Maturing an antibody Fv against a GrlR family regulatory protein

One proline stands out on this target, a GrlR family regulatory protein from Shewanella algae. It is the only proline in the site, it sits in a loop beside a surface built largely of strands, and in the starting design a tyrosine from each antibody chain packed against it. Around it lie small and greasy residues, a few polar ones, and two acids that could pair with basic side chains. The binder was an antibody Fv, whose heavy chain is called HC here and whose light chain is called LC. Structures and binding outcomes alike were computed, the latter from how a structure prediction model scored each interface; nothing was measured.

Target: MLVDGIYKVSFGSNVGMSGQGLVTISNGSVNGGDFGYLYQGAIKESSSGLEATLNISQHDKSAQSVFGSLTNFTLVLGGTLLNDKSFNVSGAVAEQPGLQITINGFFLKPLV
Starting design: VH: EVQLVESGGGLVQPGGSLRLSCAASGFTFRASYMHWVRQAPGKGLEWVASIVTTVGKTYYADSVKGRFTISADTSKNTAYLQMNSLRAEDTAVYYCARQEIGFDSLNGFSYWGQGTLVTVSS VL: DIQMTQSPSSLSASVGDRVTITCRASQSINNVLAWYQQKPGKAPKLLIYSASNLRSGVPSRFSGSRSGTDFTLTISSLQPEDFATYYCQQNYSPYGTFGQGTKVEIK

Co-folded model of the target and the binder:
Amino acid sequence: MLVDGIYKVSFGSNVGMSGQGLVTISNGSVNGGDFGYLYQGAIKESSSGLEATLNISQHDKSAQSVFGSLTNFTLVLGGTLLNDKSFNVSGAVAEQPGLQITINGFFLKPLV
Amino acid sequence: EVQLVESGGGLVQPGGSLRLSCAASGFTFRASYMHWVRQAPGKGLEWVASIVTTVGKTYYADSVKGRFTISADTSKNTAYLQMNSLRAEDTAVYYCARQEIGFDSLNGFSYWGQGTLVTVSS
Amino acid sequence: DIQMTQSPSSLSASVGDRVTITCRASQSINNVLAWYQQKPGKAPKLLIYSASNLRSGVPSRFSGSRSGTDFTLTISSLQPEDFATYYCQQNYSPYGTFGQGTKVEIK
């Protein structure tokens, strides 16, 4: 079971770009972002591993995502826990499934 | 193991309707995509429709847009294709296919059913 | 819309031959291309995804490559079970244009 906390997320897309951000995870609720984008959604465990759905929205019009010019999109992700404080998930943009991403998450601090 | 089984094909007159089902077994629904692909007799593969099962987003080929509706019931692990206003050119074997989320298969349809024949003829 | 131009439409070859099949996309699709094998009366089988990655269980004599918008499937030494029809498919833009197919026949 993934522990609640503040996580660093590192990600790379199949179009060659990479990025980093921070999220809080609390009872499967995921909220966070980076300097250009907000991340909001859910992560849950199932018998086949982790599943996640994240809505990604631009909050700084000068920023580009790891997919270039997309400003608002949904990530549909699947993967595994590496332990109770780290995970690896991958998947695609629901609106354009050819755009794909891998995300690694690592626990930093508990929530207050 | 993973199986996809189509049903609901048959003979129908032009202008008629038919509903295809694709029952999935051997796995739990994960973040994945379900697709319908058709193949007319002696012809190549043609993509028809897709659904992202976790969020319900749908896509259609121009040739069927407005006439066909894809849906899924995740509690039954079943996808559907409602086909209305059928035309002779819709005659084909209809396959359902599953595209899994994950780097190993994101760019392809990893699992296919056996197909069900739809014949639209007077 | 993205057009996939596949060639040749058919070819004849002998067991042991090196076979190449090409697809060209009408615009950039990055590496989001798959190759399928289909035998008569059967559903397609995924061979290669992401242009060059072999699906688990596919023999190593199959390989895929990309140069810009040109994609190639190569069978390095054709085997009797490889006589089939092959399709490329782009999955970059919502879904999922197939090439016209290439029938590989025994000579």

Residues are numbered sequentially along each chain, and those without an HC or LC label belong to the target. The proline is P97, and the acids are E51 and E95. At the start, HC I101 packed on V76, L77 and G91 in the strands, while LC V32 and LC Y92 covered G98 and L99 in the loop. Each variant below was compared with the current lead, meaning the best design up to that point.

1. The first variant carried HC F29G and LC N30D. Computationally, it bound far less favorably than the current lead, which was kept. HC F29, in the first heavy-chain loop, had only grazed E51, and LC N30, in the first light-chain loop, had only grazed N14 and V15. The variant had no reliable predicted pose, so its new contacts could not be read. Replacing a large aromatic with glycine may have loosened the heavy-chain loop, but the pair was tested together and neither mutation can be singled out.

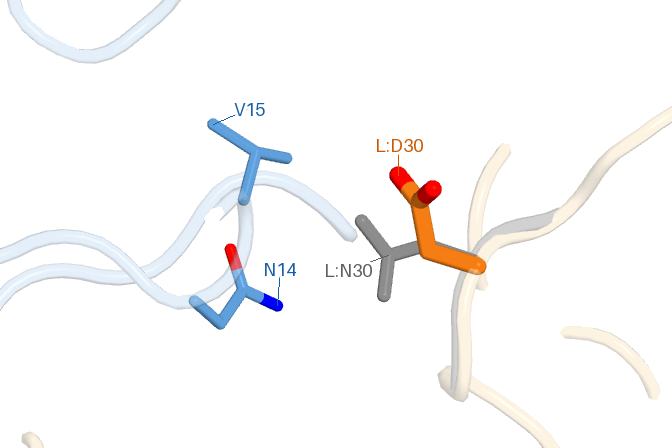
Close-up of LC N30D near N14 and V15, laid onto the earlier design's pose, with the old side chain in gray, the new one in orange and the target in blue. Throughout, dashed lines are the polar contacts of just the one model drawn; the description keeps to bonds found in a majority of the models.

2. The second variant combined HC A31L with LC N31R. After these mutations, the binder was predicted to bind about as before, so the lead did not change. HC A31 had packed on V76; the larger leucine packed on E51 instead. LC N31 had made only slight contact with N14, whereas the arginine side chain hydrogen-bonded to N14's backbone. HC R30 also gained a salt bridge with E51, but HC K57 lost its packing on E95. These gains and losses may have offset each other.

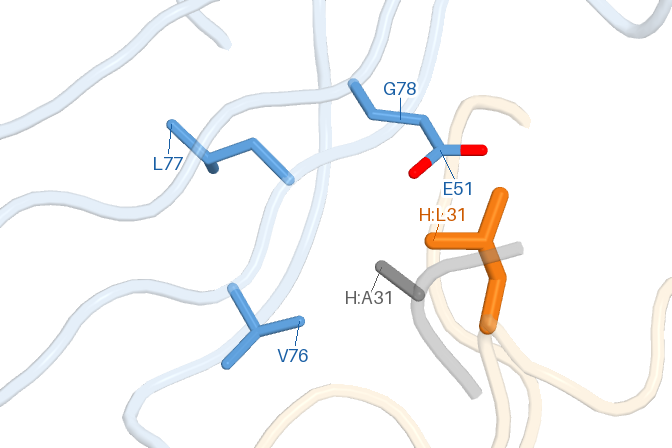
Close-up of HC A31L with E51, V76, L77 and G78.

3. The third variant carried HC Y59W and LC Y92W. It was predicted to attach to the target more firmly, and it became the current lead. HC Y59, in the second heavy-chain loop, had used its side chain to hydrogen-bond to the backbone of A94 and E95; the tryptophan gave up those bonds and packed on the same two residues. LC Y92, in the third light-chain loop, had packed on L99, and its tryptophan replacement covered G98 as well. Broader aromatic surfaces plausibly suited this loop, though the two changes were not separated.

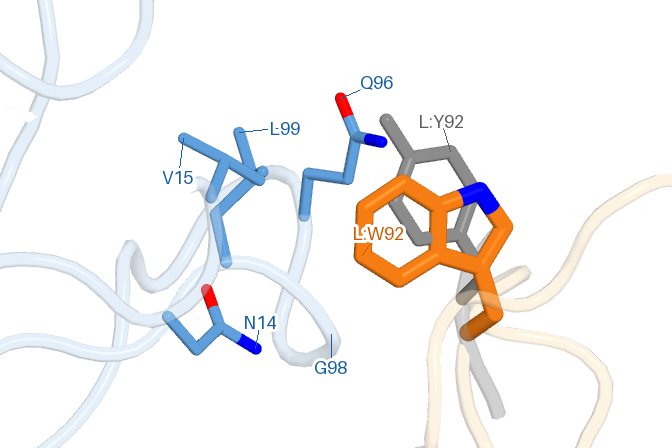
Close-up of LC Y92W with N14, V15, Q96, G98 and L99.

4. The fourth variant added HC T54Q and LC V32I. Computationally, it bound favorably compared with the current lead and replaced it. HC T54 had barely met T53 and V76. The longer glutamine hydrogen-bonded to T53 and to the backbone of A52, and packed on V76. LC I32 kept the valine's packing on G98. Nearby, HC V55 gained packing on T53 and V76, while HC L106 lost its packing on Q100. The glutamine's extra reach and polarity may have helped here, but LC V32I came with it and could have contributed.

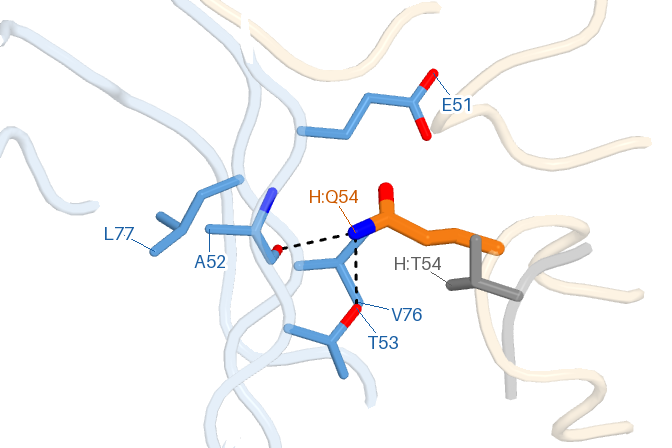
Close-up of HC T54Q with E51, A52, T53, V76 and L77.

5. The fifth variant carried HC T28D and HC A31L, the second of which had been seen earlier with a different partner. After these mutations, the binder was predicted to bind more tightly, and it was taken forward. HC T28 had packed on S48, in a polar loop; the aspartate hydrogen-bonded to that serine. HC A31 had only brushed E51, whereas leucine packed on both E51 and G78. An acid facing serines and a larger greasy side chain beside the strand are both reasonable fits. Because HC A31L had made little difference in its earlier pairing, its own share of this predicted gain is uncertain.

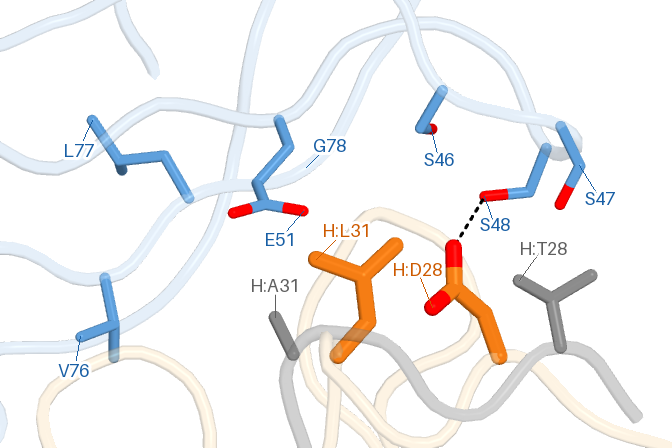
Close-up of HC A31L and HC T28D with S46, S47, S48, E51, V76, L77 and G78.

6. The sixth variant paired HC L31A with HC Y33H. It was predicted to attach to the target much less firmly, and the lead stayed in place. Alanine at HC 31 kept no steady contact with the target. HC Y33 had packed on P97 and used its side chain to hydrogen-bond to the backbone of A94; histidine only skimmed A92, P97 and Q100. The predicted pose shifted, and HC Q54 lost its contacts with E51, T53 and V76. Two smaller side chains probably left the first heavy-chain loop poorly anchored, though their effects cannot be divided.

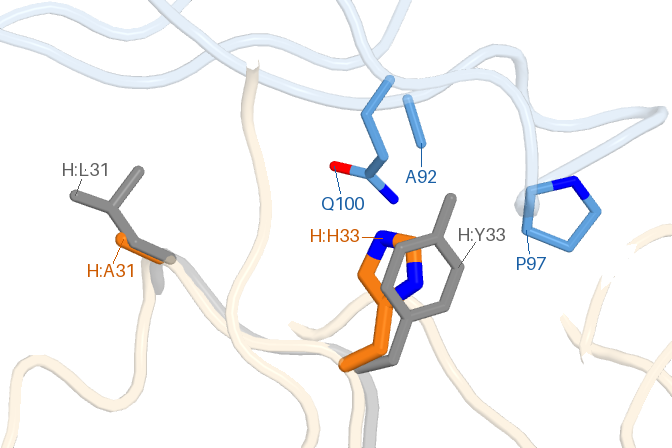
Close-up of HC Y33H and HC L31A with A92, P97 and Q100, the old binder laid onto the new pose.

7. The seventh variant carried HC L31Y and HC N107R. Computationally, it bound far less favorably than the current lead and was set aside. HC L31 had packed on E51 and G78, and HC N107, in the third heavy-chain loop, had hydrogen-bonded to Q100. The model could not place this variant dependably, so the replacement contacts are unknown. Both new side chains are bulkier, and arginine also adds charge, so crowding is possible; the contacts cannot confirm it or show which mutation mattered more.

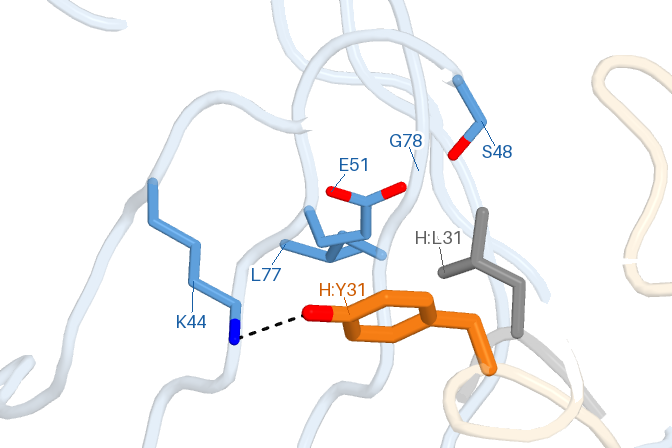
Close-up of HC L31Y with K44, S48, E51, L77 and G78.

8. The eighth variant changed two neighbors in the second heavy-chain loop, HC V55P and HC K57R. After these mutations, the binder was predicted to bind much more loosely, and it was not adopted. HC V55 had packed on T53 and V76, whereas proline packed on T74 and A94. HC R57 kept both the hydrogen bond to T74 and the salt bridge with E95. Elsewhere, HC D28 lost its bond to S48 and sat near the like-charged E51. Since the charge pairing with E95 survived, proline's rigidity is the likelier problem, but the paired test leaves that open.

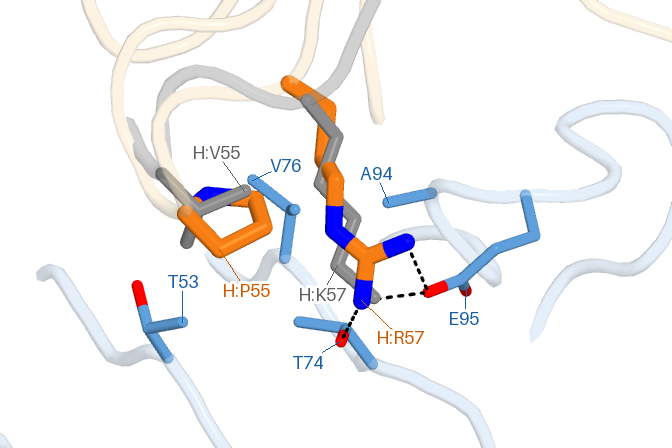
Close-up of HC V55P and HC K57R with T53, T74, V76, A94 and E95.

9. The ninth variant carried HC I101A and LC P94Q. It was predicted to attach to the target much less firmly, so the lead was retained. HC I101, in the third heavy-chain loop, had packed on V76 and L77; alanine only touched G91 lightly. LC P94 had packed on E95 and P97, and glutamine kept only P97. HC Y33 also lost its hydrogen bond to A94's backbone. Trimming isoleucine to alanine removed greasy surface where the target is greasy, a plausible cause, though LC P94Q may have added to the loss.

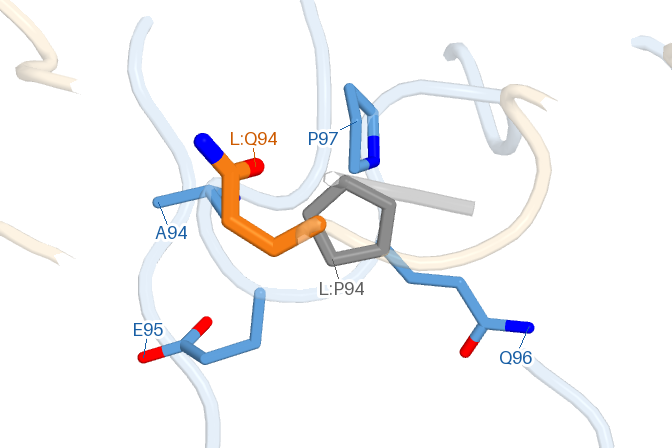
Close-up of LC P94Q with A94, E95, Q96 and P97.

10. The tenth variant combined HC V55I with LC N30Y. Computationally, it bound favorably compared with the current lead and took its place. HC V55 had packed on T53 and V76; the slightly larger isoleucine kept V76 and moved from T53 to T74. LC N30 had hardly met N14 and V15, while tyrosine packed firmly on V15. HC K57 lost its hydrogen bond to T74. Added nonpolar surface against V76 and V15 may have outweighed that loss, with the credit shared between the two mutations.

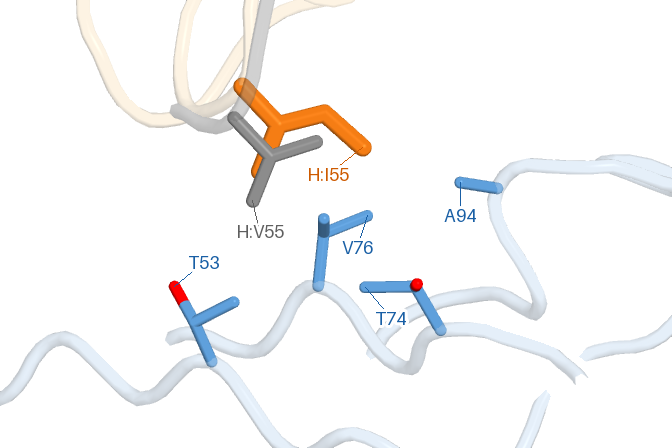
Close-up of HC V55I with T53, T74, V76 and A94.

11. The eleventh variant carried HC L31Y and LC Y30F. After these mutations, the binder was predicted to bind much more loosely, and the lead was unchanged. HC L31 had packed on G78. Tyrosine packed on E51 instead, and its side chain hydrogen-bonded to S46 and to the backbone of L50. LC F30 kept the tyrosine's packing on V15. HC I101 lost L77, and HC F103 lost G79. New polar contacts at HC 31 thus came with a large predicted loss, which the contacts do not fully explain.

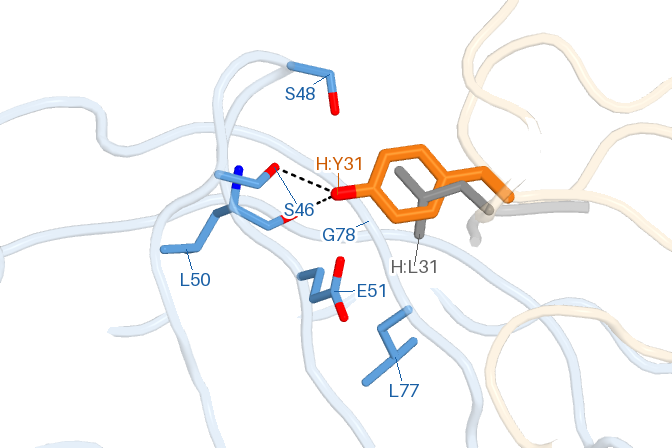
Close-up of HC L31Y with S46, S48, L50, E51, L77 and G78.

12. The twelfth variant carried HC Y33L and HC V52Y. It was predicted to attach to the target much less firmly, and the lead was kept. HC Y33 had packed on P97 and hydrogen-bonded through its side chain to the backbone of V93 and A94; leucine barely reached Q100. HC V52 had packed on V76. Tyrosine there added packing on G91 and side-chain hydrogen bonds to the backbone of G78 and S90, but the pose shifted and HC R30 lost its salt bridge with E51. Leucine cannot replace tyrosine's hydrogen bonds, and the bulk added at HC 52 may also have disturbed the fit.

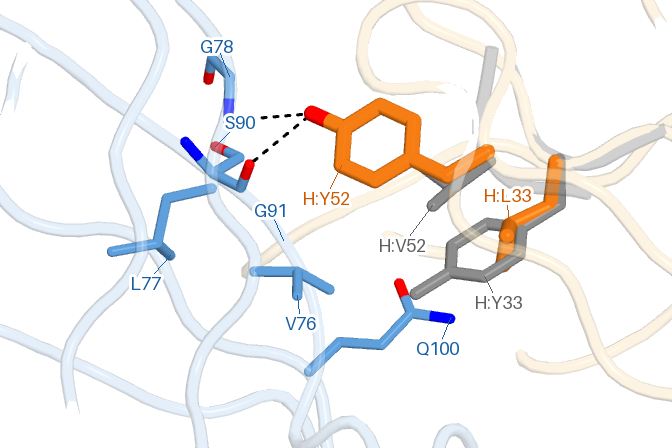
Close-up of HC V52Y and HC Y33L with V76, L77, G78, S90, G91 and Q100, the old binder laid onto the new pose.

13. The thirteenth variant carried HC R30K and LC Y30R. Computationally, it bound unfavorably compared with the current lead, which remained in place. HC R30 had packed on E51 and formed a salt bridge with it, despite lying close to the like-charged K44. Lysine kept the salt bridge and still sat near K44, but lost the packing. LC R30 still packed on V15. A charged side chain may suit greasy V15 less well than tyrosine, but either mutation could account for the loss.

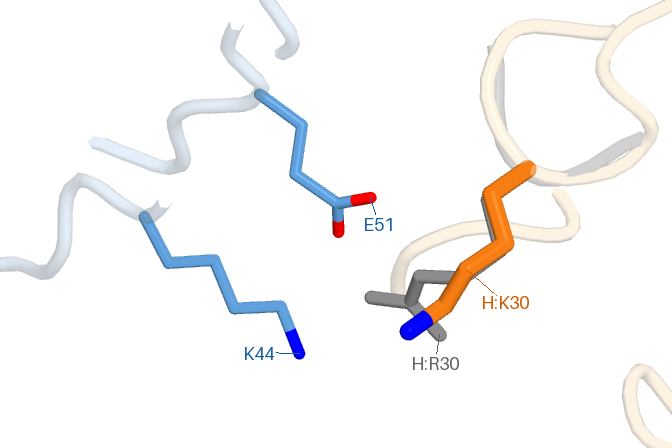
Close-up of HC R30K with K44 and E51.

14. The fourteenth variant carried HC I55Y and HC S105Q. After these mutations, the binder was predicted to bind more loosely, and it was not carried forward. HC I55 had packed on T74 and V76; tyrosine kept both and added T53. HC S105 had barely met Q100, while glutamine packed on G91 and Q100 and hydrogen-bonded to G91's backbone. Contacts were gained at both positions, so they do not explain the loss. Strain from the larger side chains is possible but was not shown.

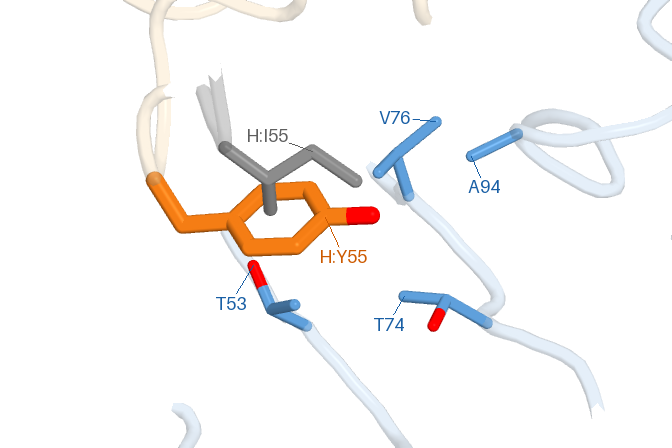
Close-up of HC I55Y with T53, T74, V76 and A94.

15. The fifteenth variant carried HC G102P and LC W92Y. It was predicted to attach to the target much less firmly, and the lead stood. HC G102 had lightly touched G78, S90 and G91; proline packed on G78 and S90, but the neighboring HC F103 lost N88, V89 and S90. LC W92 had packed on V15, Q96, G98 and L99 and shared a backbone-to-backbone hydrogen bond with G98; tyrosine kept only the packing on L99. The smaller aromatic ring and the stiffer proline are both plausible contributors.

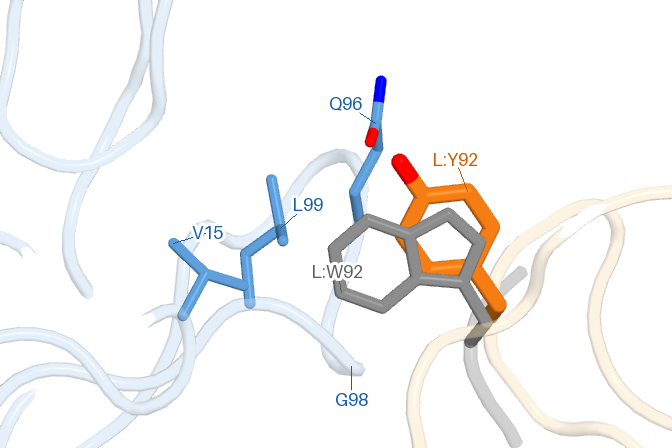
Close-up of LC W92Y with V15, Q96, G98 and L99.

16. The sixteenth variant carried HC L31K and HC Y33V. Computationally, it bound far less favorably than the current lead and was not adopted. HC L31 had packed on G78, but lysine made only faint contact with E51 despite the opposite charge. HC V33 still packed on P97, yet it lacked the tyrosine side chain's hydrogen bonds to the backbone of V93 and A94. HC Q54 also lost contacts with E51 and T53. Losing tyrosine's polar group may have mattered, but the two mutations were not separated.

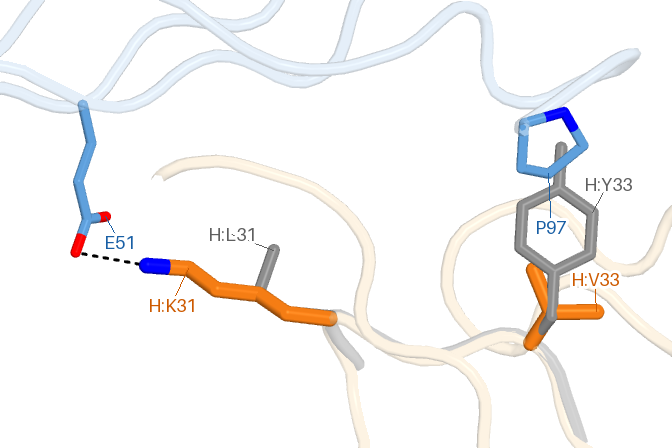
Close-up of HC Y33V and HC L31K with E51 and P97, the old binder laid onto the new pose.

The best design overall was the tenth variant. Relative to the start it carried HC T28D, A31L, T54Q, V55I and Y59W, and LC N30Y, V32I and Y92W. Its interface was predicted with confidence, and its predicted binding was far better than the starting design's.

Final design: VH: EVQLVESGGGLVQPGGSLRLSCAASGFDFRLSYMHWVRQAPGKGLEWVASIVTQIGKTWYADSVKGRFTISADTSKNTAYLQMNSLRAEDTAVYYCARQEIGFDSLNGFSYWGQGTLVTVSS VL: DIQMTQSPSSLSASVGDRVTITCRASQSIYNILAWYQQKPGKAPKLLIYSASNLRSGVPSRFSGSRSGTDFTLTISSLQPEDFATYYCQQNWSPYGTFGQGTKVEIK

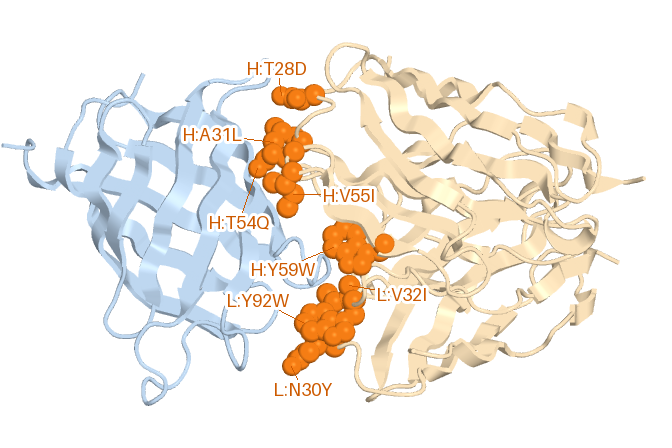
The whole final complex, with the target in pale blue, the binder in pale orange and the side chains that differ from the start shown as orange spheres.

What this target wants from a binder, as far as the predictions go, begins at the P97 loop. They favored tyrosine at HC 33, which combines an aromatic ring for P97 with a polar group for the neighboring backbone; histidine, leucine and valine each appeared in much weaker variants, always alongside another mutation. They also favored tryptophan at HC 59 and LC 92, and proline at LC 94, around the same loop.

Against the strands, medium-sized greasy side chains fared best: isoleucine at HC 101 and HC 55, and valine at HC 52. At HC 55, proline and tyrosine both came with predicted losses, even though tyrosine added contacts. Leucine is the favored choice at HC 31, with some doubt, since its first trial was neutral; alanine, tyrosine and lysine there all belonged to much weaker pairs. LC 30 favored tyrosine against V15, though phenylalanine and arginine kept that contact and were tested only beside other changes.

For the polar and charged parts, the predictions favored arginine at HC 30 for E51, lysine at HC 57 for E95, glutamine at HC 54 for T53, and aspartate at HC 28 for the serine loop. The main things to avoid are shrinking the side chains that anchor the interface, putting proline at HC 55 or HC 102, and assuming that more contacts will mean a better predicted outcome. Because every variant changed two positions at once, each of these preferences is best tested next as a single mutation.